# Side-chain substitutions in a minibinder against a secreted bacterial protein

A phenylalanine in a target loop lies between the two binding helices of a 73-residue minibinder, which contact both its ring and its backbone. The target is a secreted bacterial protein, or possibly one domain of it. No binding measurements enter this account; every structure and effect is predicted.

Target sequence: MNLSSRPSTRTFLSAAVIALLALQSAPTLNAQSEEAAIPDLSGLWDGGGRARPVNSADVPWTSENFPVLNERAIAYQQVFEEIIAPKYDCQPSSSPAVQYDPYHMQVTQWPDRVMFRYEKDDQLRTVWLDGRQPKAVDFSNQGFSVGYYEDGALHVTTTHFLFDITGFDDYNGIPSSSQKVVTERYWMEGEDLHVTLTVEDPMFLREPASYTTRWVPAREGYVLGAFDCDPESARASVRFFPSKYK

Starting binder: RFRWFERQFRYFKRRFPEIFDLDDPDSPLYRFAVRYGRSPDPDLFDLDDEADVFFLNRFLTEEFFLELLERRR

That phenylalanine is target Phe163, approached by binder helices 1 and 3. Each mutant is compared with the parent sequence, the best design up to that point.

## 1. Position 3

The arginine 3 to lysine mutant shows a large loss in predicted binding and has no reliable pose. In helix 1, the parent's Arg3 forms a salt bridge with target Asp89, hydrogen-bonds to its backbone and rests against target Gln91. Lysine keeps the charge but offers fewer hydrogen-bond donors, which hardly explains so large an effect. The parent is retained.

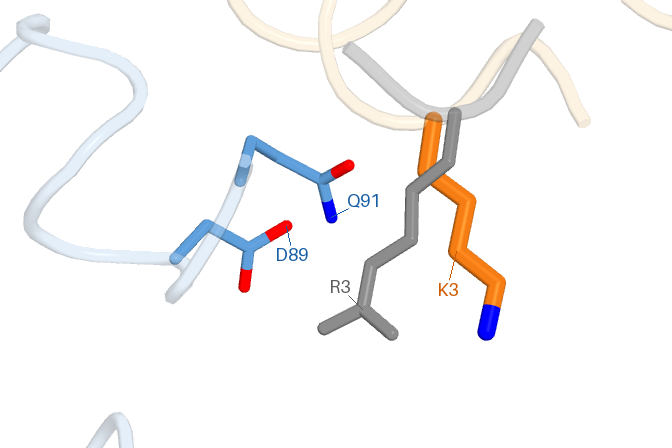
Arginine 3 to lysine near target Asp89 and Gln91, with the old side chain gray, the new one orange and target residues blue. In every panel, a dashed line is a polar contact in that particular model; the text goes by what most predictions agree on, which may be fewer bonds.

## 2. Positions 4 and 63

When tryptophan 4 to aspartate and glutamate 63 to proline are introduced, predicted binding is greatly weakened and the placement becomes uncertain. Binder Trp4 lies against target Ile84, Ala85, Pro86 and Asn141 and hydrogen-bonds to Asp164, which aspartate would probably repel. Binder Glu63 makes no consistent contact, but proline could distort helix 3. Neither mutation is kept.

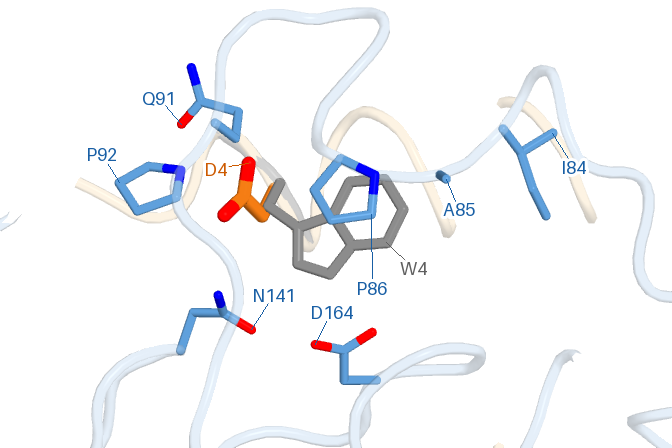
Tryptophan 4 to aspartate, overlaid on the earlier pose, near target Ile84, Pro86 and Asp164.

## 3. Position 72

The arginine 72 to asparagine mutant is predicted to bind about as strongly as the parent. Near the end of helix 3, binder Arg72 packs against and hydrogen-bonds to target Gln78. Asparagine preserves only the hydrogen bond, suggesting that length and charge matter little here. The parent stands.

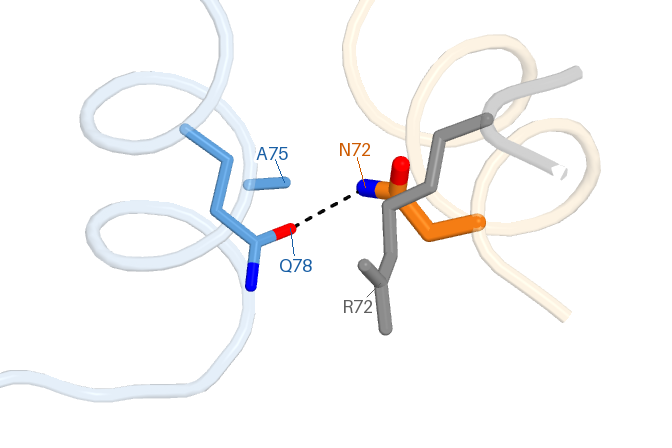
Arginine 72 to asparagine beside target Ala75 and Gln78.

## 4. Positions 8 and 15

According to the model, glutamine 8 to methionine with arginine 15 to valine sharply decreases binding, leaving no dependable pose. Binder Gln8 hydrogen-bonds to the backbone of target Phe163 and Ile165, while binder Arg15 pairs with target Glu81. The nonpolar replacements cannot reproduce these bonds, although their separate costs are unknown. Both are discarded.

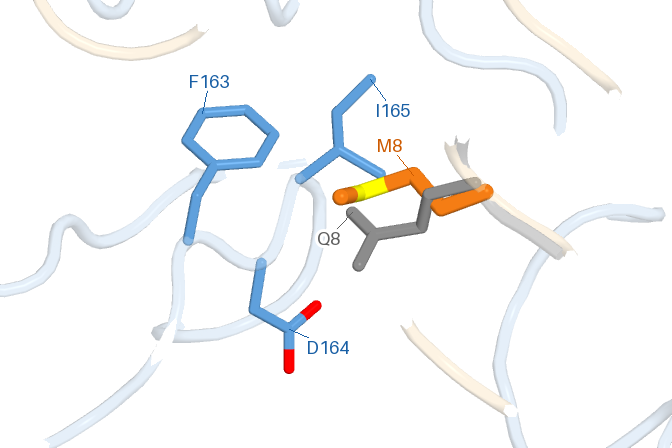
Glutamine 8 to methionine, overlaid on the earlier pose, near target Phe163, Asp164 and Ile165.

## 5. Positions 3 and 8

As for arginine 3 to glutamine with glutamine 8 to threonine, the binder is predicted to bind worse, and its position is unresolved. Glutamine lacks the charge to pair with target Asp89, and threonine may be too short to reach the target backbone at Phe163 and Ile165. The parent is unchanged.

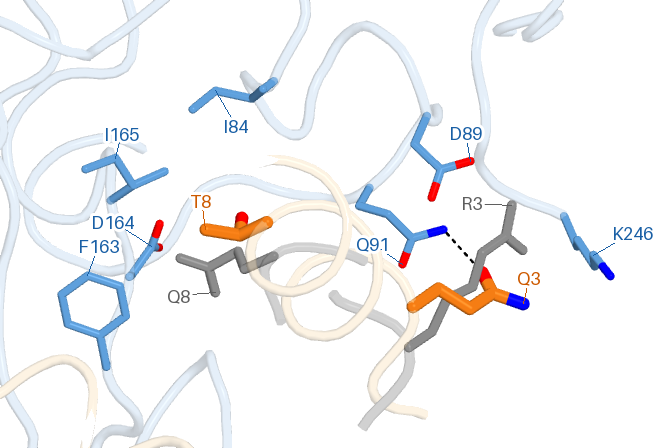
Glutamine 8 to threonine and arginine 3 to glutamine near target Asp89, Gln91, Phe163 and Ile165.

## 6. Position 60

For leucine 60 to phenylalanine, the predicted result is a gain in binding. Both residues, in helix 3, pack against target Phe163 and hydrogen-bond through their backbone to target Tyr76. The larger ring plausibly fits the aromatic target residue better. Binder Asn57 also gains a hydrogen bond to target Ser178, while binder Phe12 leaves Phe163. This mutant becomes the parent.

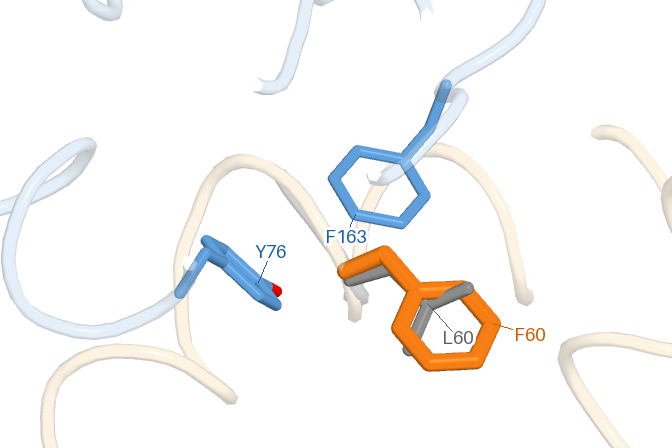
Leucine 60 to phenylalanine beside target Tyr76 and Phe163.

## 7. Positions 8 and 72

With glutamine 8 to aspartate and arginine 72 to alanine introduced, modelled binding is much weaker and no credible pose emerges. Aspartate shortens binder position 8, removes its amide donor and brings negative charge near target Asp164. Alanine cannot hydrogen-bond to target Gln78. Either could contribute, and neither is adopted.

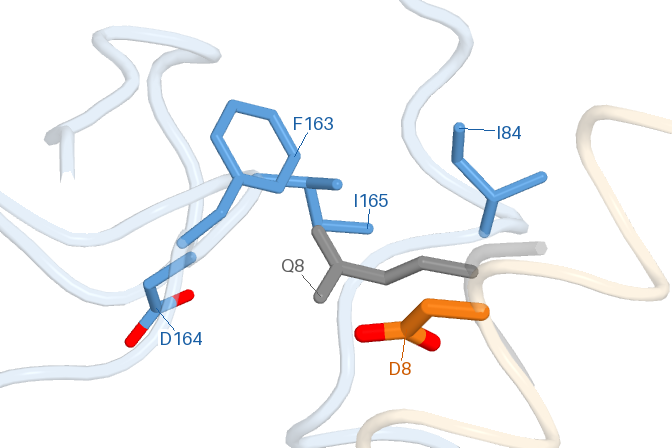
Glutamine 8 to aspartate near target Phe163, Asp164 and Ile165.

## 8. Position 4

The tryptophan 4 to phenylalanine mutant is expected to bind far less strongly than the parent. Binder Trp4 spans target Ile84, Ala85, Pro86, Gln91, Asn141 and Asp164, whereas phenylalanine touches only Gln91. The salt bridge from binder Arg3 to target Asp89 also disappears. Aromaticity alone seems insufficient: the site apparently needs the indole's breadth, its hydrogen bond to Asp164, or both. Tryptophan stays.

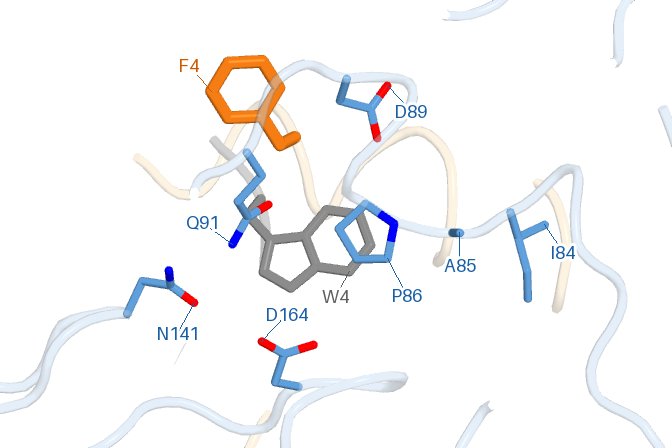
Tryptophan 4 to phenylalanine among target Ile84, Ala85, Pro86, Gln91 and Asp164.

## 9. Positions 5 and 12

In the model, phenylalanine 5 to tyrosine with phenylalanine 12 to methionine greatly decreases binding and yields no trustworthy placement. The original helix 1 rings rest on target Leu162 and Ile165, respectively. An added hydroxyl or a more flexible chain might suit these nonpolar partners less well. Both phenylalanines remain.

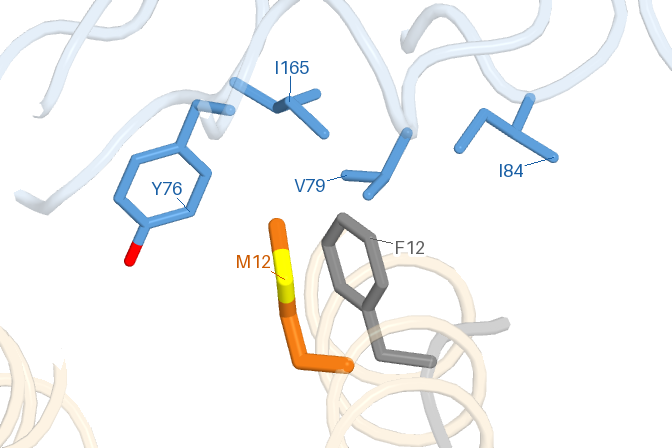
Phenylalanine 12 to methionine near target Tyr76, Val79, Ile84 and Ile165.

## 10. Positions 4 and 11

As for tryptophan 4 to glutamate with tyrosine 11 to aspartate, predicted binding ends up far worse, without a settled pose. Both original rings contact target Ile84, and they hydrogen-bond to target Asp164 and Glu81, respectively. Carboxylates probably sacrifice that packing while repelling the acidic partners. The parent is retained.

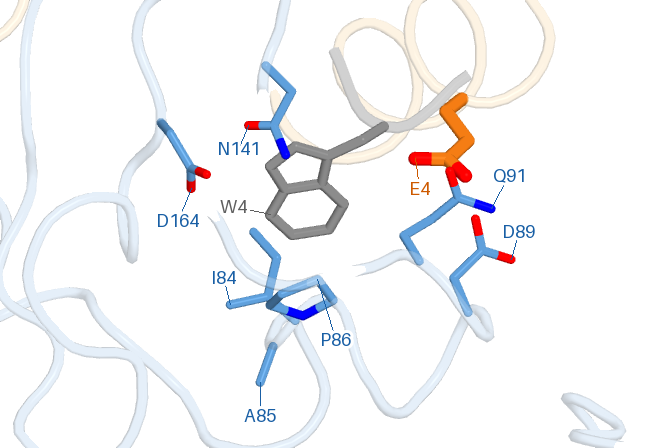
Tryptophan 4 to glutamate, overlaid on the earlier pose, near target Ile84, Pro86 and Asp164.

## 11. Positions 61 and 65

Combining threonine 61 to glutamate with phenylalanine 65 to isoleucine gives a large predicted gain in binding. In helix 3, Glu61 keeps threonine's contacts with target Phe163 and Ser177 and adds hydrogen bonds to the side chain and backbone of Ser178, both suitable donors for a carboxylate. Binder Ile65 maintains packing on target Arg72 and Tyr76 and adds Met203. The benefit cannot be divided between the mutations, and both enter the parent.

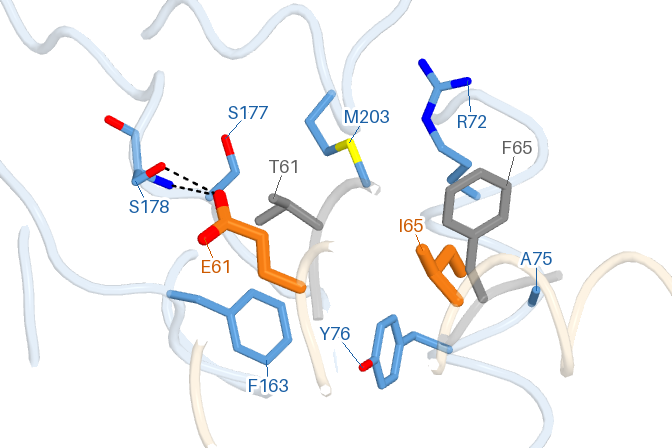
Threonine 61 to glutamate and phenylalanine 65 to isoleucine near target Arg72, Tyr76, Ser178 and Met203.

## 12. Positions 57 and 72

When asparagine 57 to methionine and arginine 72 to tryptophan are introduced, predicted binding is weakened. Binder Met57 packs on target Leu162 but gives up asparagine's hydrogen bond to the Phe163 backbone. Binder Trp72 makes no lasting contact, whereas arginine reaches target Ala75 and Gln78. The new packing apparently fails to compensate, and the pair is dropped.

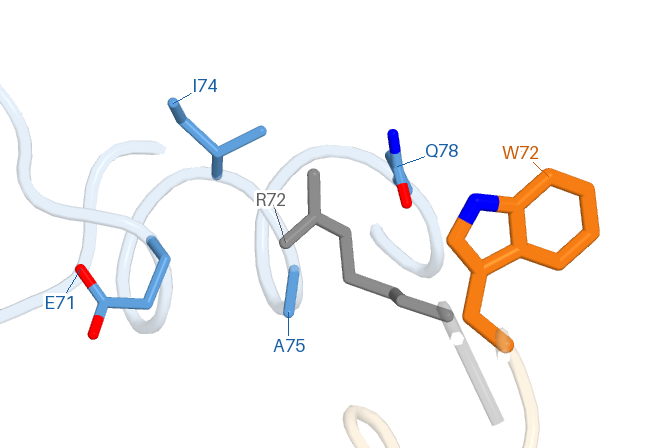
Arginine 72 to tryptophan near target Ala75 and Gln78.

## 13. Positions 16 and 61

The mutant carrying phenylalanine 16 to isoleucine and glutamate 61 to lysine is predicted to bind far less strongly, with no reliable pose. Binder Phe16, in the loop after helix 1, rests on target Val79, which isoleucine may reach less easily. Lysine cannot accept hydrogen bonds from target Ser178 as glutamate can. Neither mutation is carried forward.

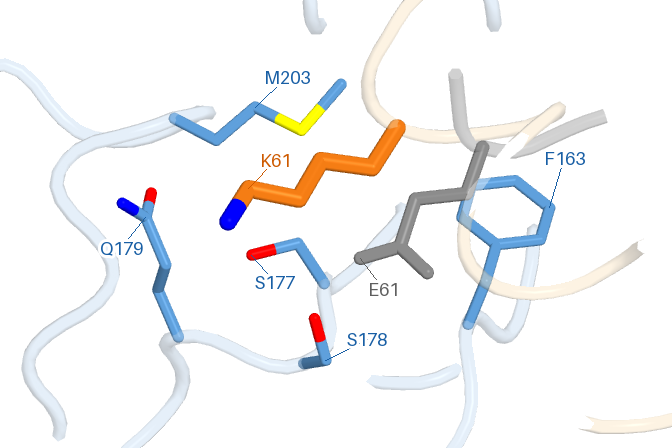
Glutamate 61 to lysine near target Phe163, Ser177, Ser178 and Met203.

## 14. Positions 50 and 51

According to the model, glutamate 50 to proline with alanine 51 to glutamate increases binding. Neither helix 3 position consistently touches the target, before or after, so direct contacts do not explain the gain. Elsewhere, binder Phe2 regains target Leu162, and binder Arg3 takes over from Arg7 in pairing with target Asp89. An indirect effect on the binder's conformation is possible. This mutant becomes the parent.

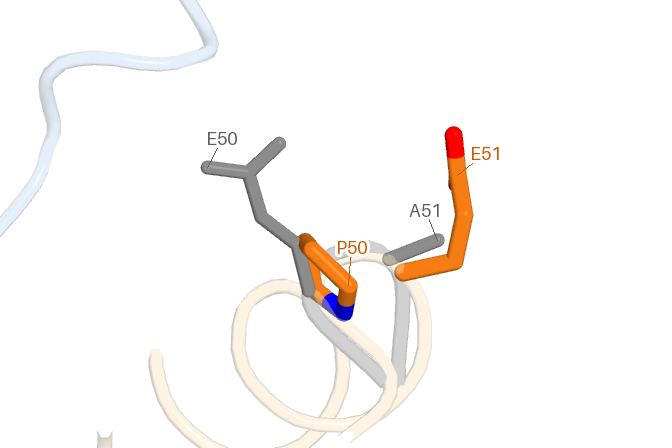
Glutamate 50 to proline and alanine 51 to glutamate, with the old binder overlaid on the new pose and no target residue close enough to draw.

## 15. Positions 3 and 11

As for arginine 3 to glutamine with tyrosine 11 to glutamine, the binder is expected to bind about as well as before, in a shifted pose. Binder Gln3 loses hold of target Asp89 and Gln91. Binder Gln11 abandons target Glu81 and hydrogen-bonds to Arg235 and the backbone of Ile84 and Ala85. These bonds may offset the losses, which include binder Trp4's bond to target Asp164. The parent stands.

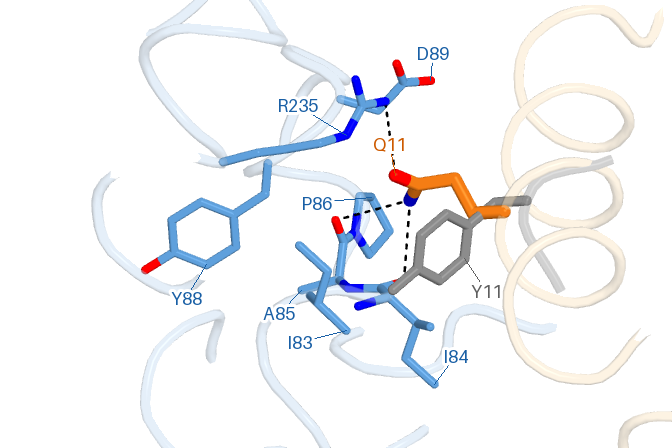
Tyrosine 11 to glutamine near target Ile84, Ala85, Asp89 and Arg235, with the old binder overlaid on the new pose.

## 16. Positions 5 and 8

For phenylalanine 5 to arginine with glutamine 8 to glutamate, the predicted result is a loss of binding. Binder Arg5 trades packing on target Leu162 for a salt bridge with Asp164 and a hydrogen bond to the Phe163 backbone. Binder Glu8 still touches target Ile165 but loses both backbone hydrogen bonds, and binder Trp4 slips off target Ile84 and Ala85. The new polar contacts seem insufficient, and the parent is kept.

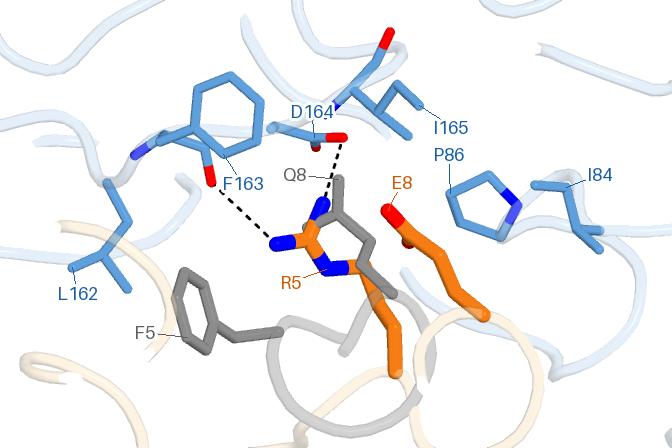
Glutamine 8 to glutamate and phenylalanine 5 to arginine near target Leu162, Phe163, Asp164 and Ile165.

## What the predictions favor

The best design is mutant 14, carrying Pro50, Glu51, Phe60, Glu61 and Ile65. It is predicted to bind far better than the starting sequence, through a confidently modelled interface.

Final binder: RFRWFERQFRYFKRRFPEIFDLDDPDSPLYRFAVRYGRSPDPDLFDLDDPEDVFFLNRFFEEEFILELLERRR

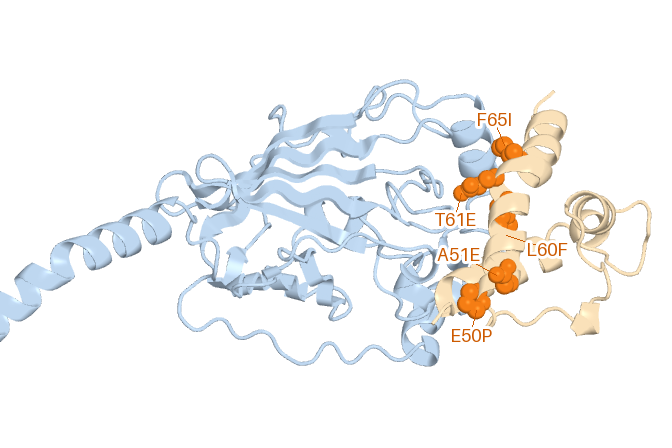
The final complex, with the target pale blue, the binder pale orange and side chains that differ from the start as orange spheres.

On helix 1, the predictions favor tryptophan at position 4, spanning target Ile84 to Pro86 and bonding to Asp164. They also favor the Gln8 amide against the target backbone at Phe163 and Ile165, although every replacement there accompanies another mutation. Binder Phe5 and Phe12 supply nonpolar packing. Arginine is preferred to lysine at position 3, though its salt bridge appears dispensable in a shifted pose.

On helix 3, the preferred arrangement sets an aromatic residue at 60 against target Phe163, with the Asn57 amide bonding to that residue's backbone. Glutamate at 61, accepting hydrogen bonds from target Ser178, and isoleucine at 65, reaching target Tyr76 and Met203, are supported as a pair. So are Pro50 and Glu51, away from the interface. Binder position 72 tolerates a shorter polar residue.

The clearest change to avoid is a smaller ring at position 4. Paired mutations also argue against acids at 4, 8 or 11, lysine at 61, proline at 63, and nonpolar replacements for the amides that engage the target backbone.